User: What is the target, and where does the antibody sit on it?

Expert: It is a DUF424 family protein from Thermoplasmata. The site spans strands and neighboring helices, mixing hydrophobic side chains with histidines and acidic residues.

User: Here is the target: MSGTFYFKEHKHPKETLFAICDSEILGETFRDGDIRITVEESFYGGDLIEEVDLRSVIGSFTIINIVGNRAVDLAIEEGIIDPECVIVIGGVKHAQAVTL

And the starting Fv: VH: DVQLQESGPSLVKPSQTLSLTCSVTGDSILFGNESWIRKFPGNRLEYMGYVLIGIGPIYNPSLKSRISITRDTSKNQYYLDLNSVTTEDTATYYCANLYPLYWGQGTLVTVSA VL: DIVLTQSPATLSVTPGNSVSLSCRASQSVGKNLHWYQQKSHESPRLLIKFASKLASGIPSRFSGSGSGTDFTLSINSVETEDFGMYFCQQDRNLTNTFGGGTKLEIK

Here is the predicted structure of the unmutated complex.
């Protein structure tokens, strides 16, 4: 599976948070009843990168926050996200992990 | 490192709005599910709601008409407003983050006339 | 809503013995199930995340297992500081819920 993703590093003194989304969904809102997800540019809107580059950096985080079916599936393939821990909102996969 | 602290009134009258503040110090984790949870007398926990990064607030359906969770990232704070309280809202209120991993110390709020 | 049923409600144990606490979900939560300990006058403390992963700083005598609807928290060789309340919590469908708790007390 190939394609592009937005990748943003939120670096803080004692933690590194990676925010990742499928490139095509940045700025969009997905709904499941009264629950919605907005893929906010301020949080996810970082570098536009190819899949191979994402695979090379995705393992170096304290917190990872991923939205998008392609991005979540990639993180599952990399062993970072357990597929049983994925949440779906309006047909869009979301997952989060913390490594300490 | 990261510490959460609740603040606000300890006594609220029925029909009023309960307003609480969570102040976060240390490294910022305001991007990790800013949550409010309460413990009733009798040790029952209720997840009231949270804000997930990039998502609007997600509320317990039993509270959805009365609850508001908001944040101010410039102050490193987030807030609970619970409208139209009754004595059944008497509880210890916690702010929390992540799964949650980080918890505040809790603040007892009593609702009585 | 997903209802989490914890059993037993109270578990009396002599220190040094091992115990298992049950949490059952009304529908599958996958591995989106976390365990907390709460002692008197303290905030809850995360023990196990994602069904089986030990949280940082938690003694290895705690362990978790299960997926889907049936989950177990095990404490090998209970110590006196382990007495208190234990809660499971799910976050599978964004409407997070807690179980009713199990009280672990000295026999």
């Amino acid at each position: 599976m190939s394609g592009t993703f937005y990748f943003k590093e939120h670096k803080h003194p004692k933690e590194t948070l990676f925010a990742i989304c499928d490139s095509e969904i940045l700025g969009e809102t997905f709904r499941d009843g009264d629950i919605r997800i907005t893929v906010e540019e301020s949080f996810y809107g970082g570098d536009l990168i190819e899949e191979v580059d994402l695979r090379s950096v995705i393992g170096s985080f304290t917190i990872i926050n991923i939205v998008g079916n392609r991005a979540v599936d990639l993180a599952i393939e990399e062993g970072i996200i357990d597929p049983e821990c994925v949440i779906v909102i309006g047909g869009v996969k979301h997952a989060q992990a913390v490594t300490l | 490192d990261v510490q959460l602290q609740e603040s606000g009134p300890s006594l609220v009258k029925p029909s009023q709005t309960l307003s609480l503040t969570c102040s976060v110090t240390g490294d910022s984790i305001l991007f990790g599910n800013e949550s409010w949870i309460r413990k009733f007398p009798g040790n029952r926990l209720e997840y009231m709601g949270y804000v997930l990064i990039g998502i609007g607030p997600i509320y317990n359906p039993s509270l959805k008409s009365r609850i508001s969770i908001t944040r101010d990232t410039s102050k490193n704070q987030y807030y609970l407003d619970l409208n139209s309280v009754t004595t059944e809202d008497t509880a210890t209120y916690y702010c929390a983050n992540l799964y949650p991993l980080y918890w505040g110390q809790g603040t007892l709020v009593t609702v009585s006339a | 809503d997903i209802v989490l049923t914890q059993s037993p409600a109270t578990l009396s144990v002599t220190p040094g013995n091992s115990v298992s606490l049950s949490c059952r979900a009304s529908q599958s939560v996958g591995k989106n199930l976390h365990w907390y300990q709460q002692k008197s006058h303290e905030s809850p403390r995360l023990l196990i995340k994602f069904a089986s992963k030990l949280a940082s700083g938690i003694p290895s005598r705690f362990s978790g297992s299960g997926s889907g609807t049936d989950f177990t928290l095990s404490i090998n060789s209970v110590e006196t500081e382990d007495f208190g309340m234990y809660f499971c919590q799910q976050d599978r469908n964004l409407t997070n819920t807690f179980g009713g708790g199990t009280k672990l007390e000295i026999k």

How do they meet?

Expert: All structures and outcomes here are computed predictions about the interface, not measurements. Numbering is sequential along each chain; binder residues are marked VH or VL, and unmarked ones are the target's.

VH F31 rests against H12, L17 and F43, while VH I53, G54 and I55 in CDR-H2 meet F43, T38 and I37, respectively. VL K31 forms a salt bridge with D82, and VL L94 covers I35, I87 and I89.

User: What happens with VH I55W and VL K31Y?

Expert: The mutant comes out behind the start in the prediction, with no reliable pose. Tryptophan may be too bulky beside I37, and tyrosine cannot keep the D82 salt bridge.

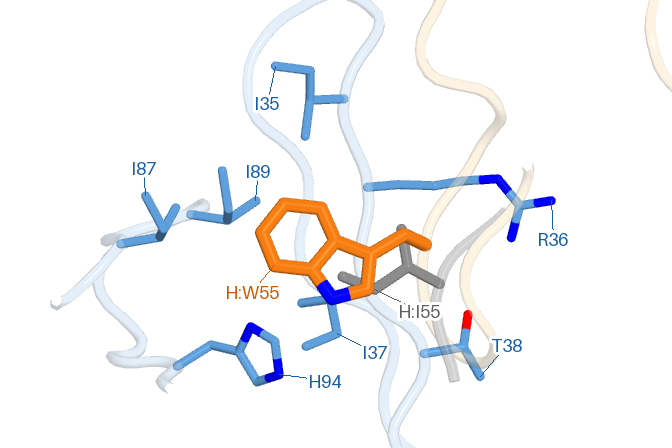
VH I55W near target I37, I89 and H94, with the old side chain gray, the new one orange and target residues blue. Each close-up shows one of several predicted models, with close polar atoms joined by dashes; the text goes by what most predictions agree on, which may be fewer bonds.

User: And VH D27L and G54R with VL K31Y?

Expert: These are predicted to diminish binding. They alter residues that touched H12, T38 and D82, but the new placement is too uncertain to show which matters.

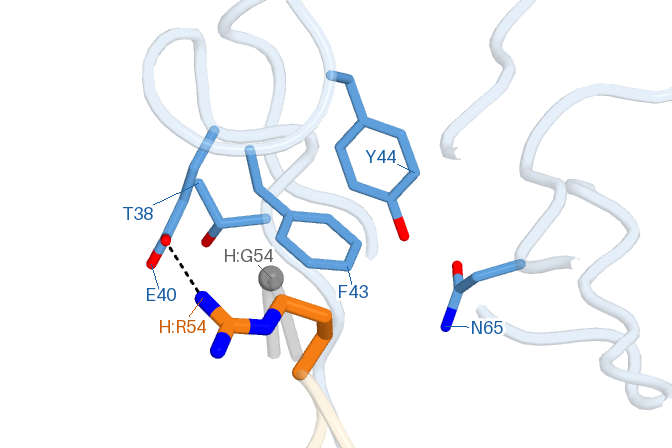
VH G54R near target T38, E40 and F43.

User: What about VH S28Y with G54M?

Expert: This pair also falls behind in the prediction, without a dependable pose. The serine only grazed E15, whereas the glycine made a backbone hydrogen bond with T38 that a long side chain might disturb.

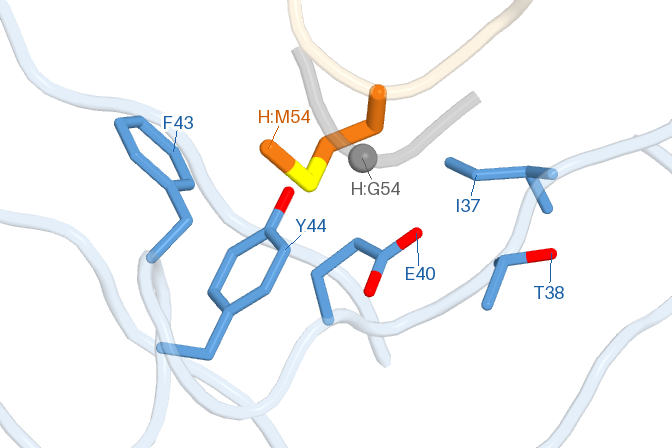
VH G54M near target I37, T38 and Y44.

User: VH F31K and L98V with VL L94F?

Expert: Predicted binding diminishes, and the docking is unclear. Lysine seems a poor substitute for a ring lying against L17 and F43, though its effect is not isolated.

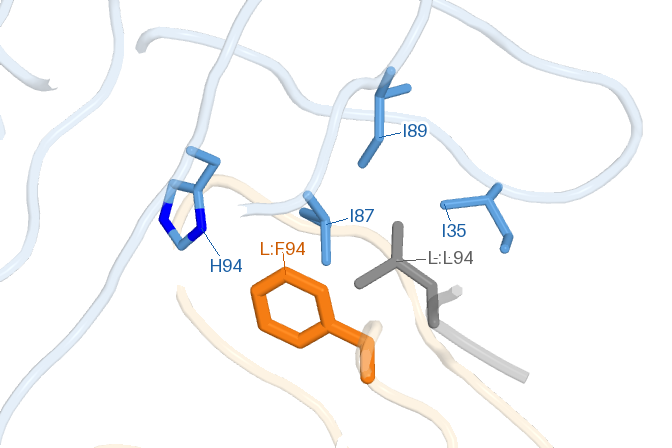
VL L94F near target I35, I87 and I89.

User: What does VH G54M do alone?

Expert: It comes out behind in the prediction, with no settled pose. Glycine's small size or flexibility probably lets this loop approach the backbone of T38.

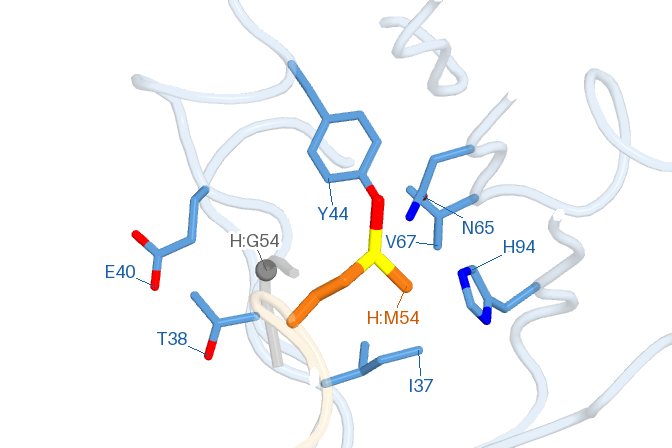
VH G54M near target T38, Y44 and N65.

User: And VH D27Y with G54R?

Expert: Binding is expected to diminish. No trustworthy arrangement replaces the old H12 and T38 contacts, and losing the glycine is again a plausible cause.

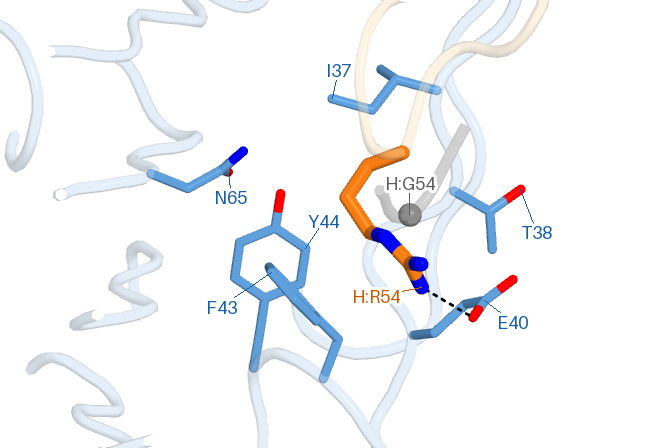
VH G54R near target T38, E40 and Y44.

User: How about VH G56S with VL K31L and D91L?

Expert: The prediction is about level, so the start remains the current lead. VH S56 hydrogen-bonds to the D34 backbone, and VL L31 trades the D82 salt bridge for a backbone hydrogen bond. VL L91 makes no steady contact, and VL F50 leaves C85. Gains and losses may cancel.

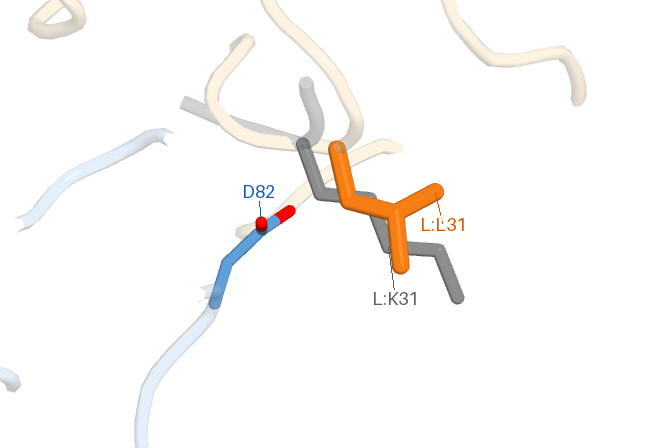
VL K31L near target D82, with the old binder laid onto the new pose.

User: VH I53V and I55L with VL N32R?

Expert: This mutant comes out ahead in the prediction and becomes the current lead. Where isoleucine touched only I37, VH L55 also reaches V39, Y44, V67 and H94, suggesting that leucine's shape suits this largely hydrophobic pocket. Its backbone takes over the T38 bond, while VH G54 pairs with E40.

VH V53 keeps F43 and adds a backbone hydrogen bond to N65. VL R32 stays against C85, bonds to its backbone and reaches I87. Contacts with H12 and V98 lapse elsewhere, and no single edit can take the credit.

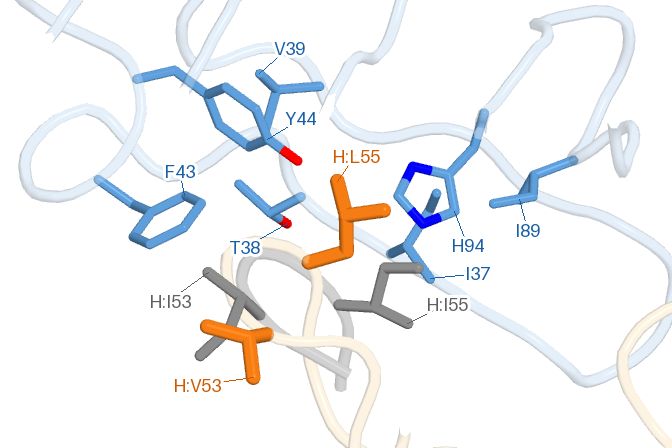
VH I55L and I53V near target I37, V39, F43 and Y44.

User: From there, VH G54L, L55F and I58V?

Expert: The prediction puts them far behind the current lead, with no credible pose. Larger side chains may crowd the loop's fit along T38 and E40, while valine shortens a residue that touched I35.

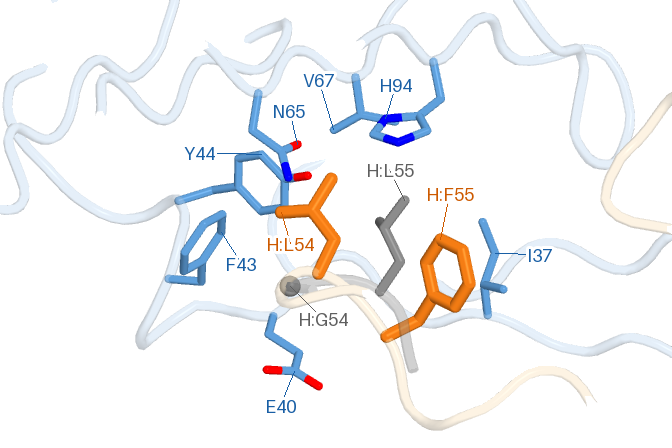
VH L55F and G54L, laid onto the earlier pose, near target I37, E40 and Y44.

User: What about VH G54A with L55I?

Expert: They are predicted to diminish binding. The pose shifts, with VH A54 touching I37 and Y44 and bonding to T38 instead of E40. VH I55 meets I37, I89 and H94 but misses V39, Y44 and V67. New contacts elsewhere, including a K14 salt bridge, apparently do not compensate.

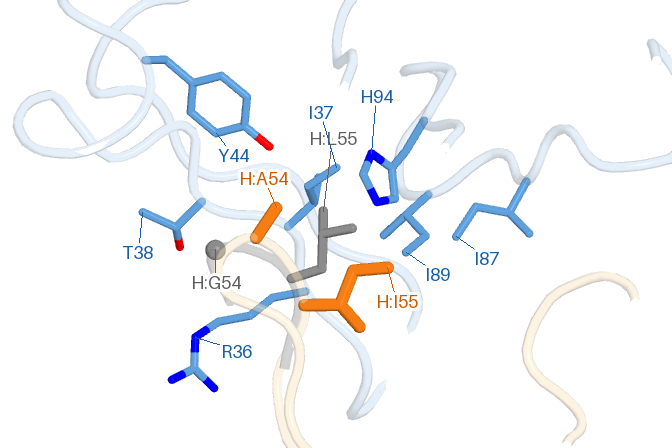
VH L55I and G54A near target I37, T38 and Y44, with the old binder laid onto the new pose.

User: VH S28I and N33A with VL D91H?

Expert: Predicted binding drops sharply, and the complex has no convincing arrangement. In the current lead, VH S28 and N33 hydrogen-bond to E15 and Q96, so removing their polar groups may hurt. VL D91 only brushed I87.

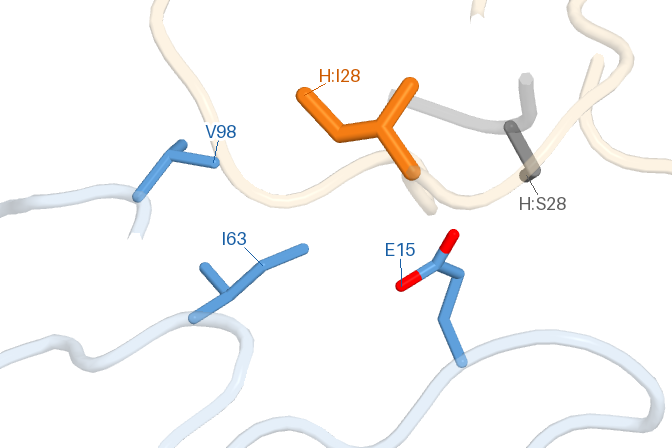
VH S28I near target E15, I63 and V98.

User: And VL L94F alone?

Expert: It is predicted to boost binding and joins the current lead. The ring keeps I35 and I89, though the I87 contact drops out here; its broad face may cover these isoleucines better. The same edit was in an earlier losing mutant, so a group's result need not apply to each member.

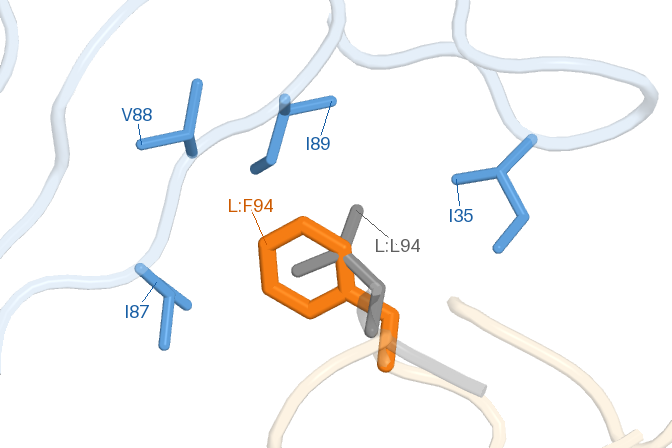
VL L94F near target I35, I87 and I89.

User: VH N33D with VL N93R?

Expert: The pair comes out ahead in the prediction, and both are carried forward. VH D33 grazes Q96 as asparagine did, and VL position 93 has no steady contact either way. The contacts do not explain the gain.

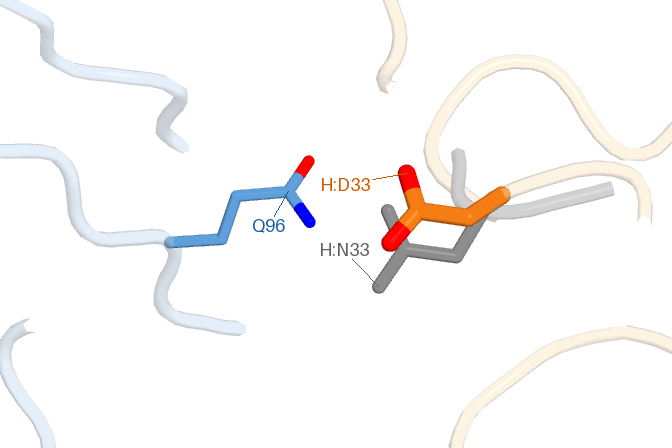
VH N33D beside target Q96.

User: What of VH S28Y, L30A and G32H?

Expert: Together they boost predicted binding and enter the current lead. VH Y28 lies against H12, which VH A30 gives up, and its backbone bonds to E15, which serine barely reached. VH H32 also hydrogen-bonds to E15, where glycine had no steady contact. A better grip on E15 may underlie the gain.

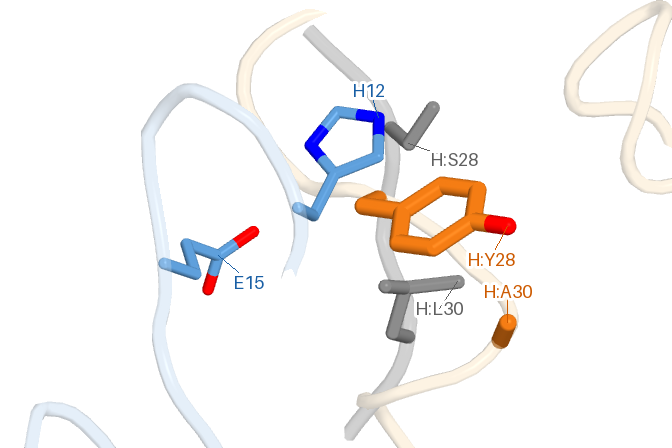
VH L30A and S28Y near target H12 and E15.

User: VH P100A and L101E with VL N96Y?

Expert: Predicted binding is essentially unchanged, so the current lead stays. None of these positions had a steady contact, and VL Y96 now only skims I87.

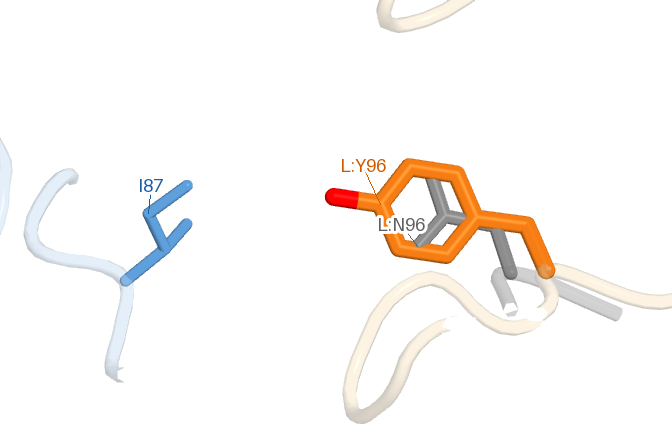
VL N96Y beside target I87.

User: And VH Y28S and I58Y with VL F94M?

Expert: This mutant lands far behind in the prediction. The pose shifts: VH S28 loses the E15 bond and barely meets H12, VH Y58 loses I37, and VL M94 loses I87, which phenylalanine reaches in the current lead. The VH V53 bond to N65 also disappears, so the damage may be spread widely.

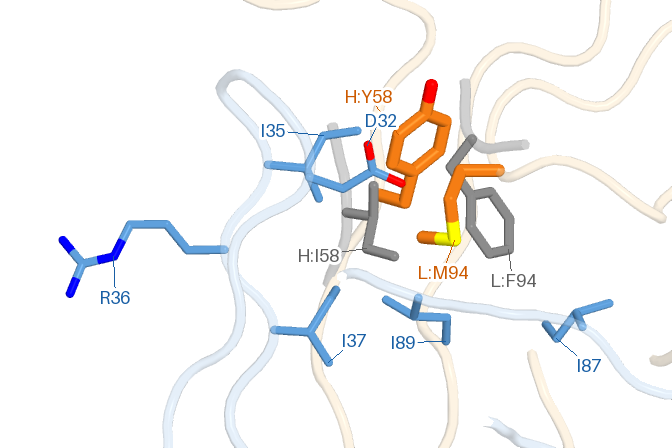
VL F94M and VH I58Y near target I35, I37 and I87.

User: VH V53Q and L55K with VL F50M?

Expert: They are predicted to diminish binding greatly, leaving no reliable pose. Lysine would put a charge in the pocket by V39 and V67, and glutamine a polar group against F43, both probably costly. VL F50 had no steady contact to lose.

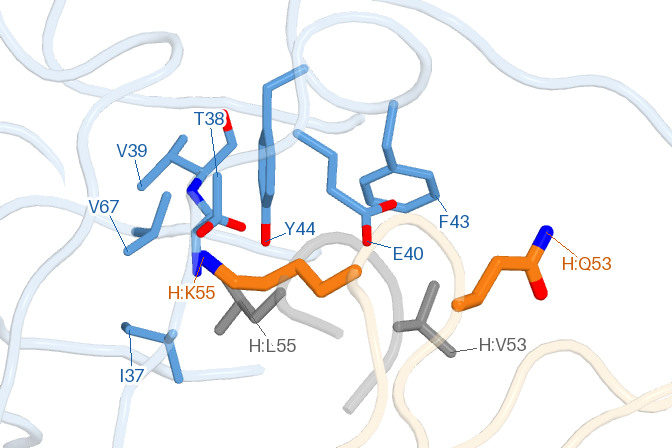
VH L55K and V53Q, laid onto the earlier pose, near target V39, F43 and V67.

User: Which design is best overall?

Expert: The current lead, with VH S28Y, L30A, G32H, N33D, I53V and I55L plus VL N32R, N93R and L94F. It comes out far ahead of the start in the prediction, with a confidently modelled interface.

Its sequence is: VH: DVQLQESGPSLVKPSQTLSLTCSVTGDYIAFHDESWIRKFPGNRLEYMGYVLVGLGPIYNPSLKSRISITRDTSKNQYYLDLNSVTTEDTATYYCANLYPLYWGQGTLVTVSA VL: DIVLTQSPATLSVTPGNSVSLSCRASQSVGKRLHWYQQKSHESPRLLIKFASKLASGIPSRFSGSGSGTDFTLSINSVETEDFGMYFCQQDRRFTNTFGGGTKLEIK

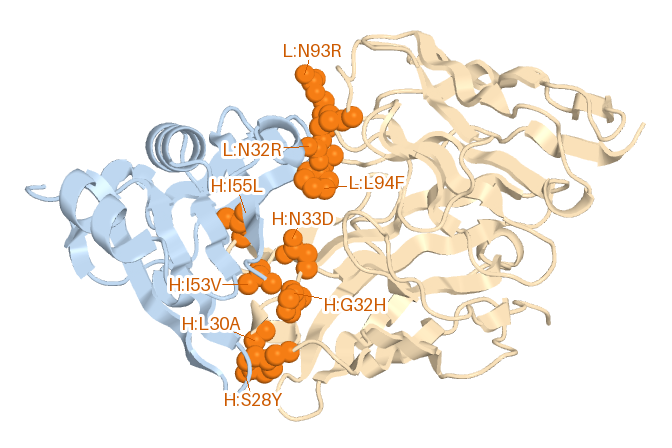
The final complex, with the target pale blue, the binder pale orange and side chains that differ from the start as orange spheres.

User: What does this target want from a binder?

Expert: The predictions favor a compact CDR-H2 whose backbone bonds to T38, E40 and N65, with VH V53 against F43, glycine at VH 54, and VH L55 in the pocket lined by I37, V39, Y44, V67 and H94. They also favor covering the isoleucine patch of I35, I37, I87 and I89 with hydrophobic VH I58, aromatic VL F94 and the long side chain of VL R32. In CDR-H1, they favor rings at VH 28 and 31 around H12, and polar partners at VH 32 and 33 for E15 and Q96.

They argue against replacing VH G54, since every mutant that does so falls behind. On the weaker evidence of combined edits, they also disfavor aromatic, charged or beta-branched residues at VH 55, and removing the rings at VH 28, VH 31 and VL 94.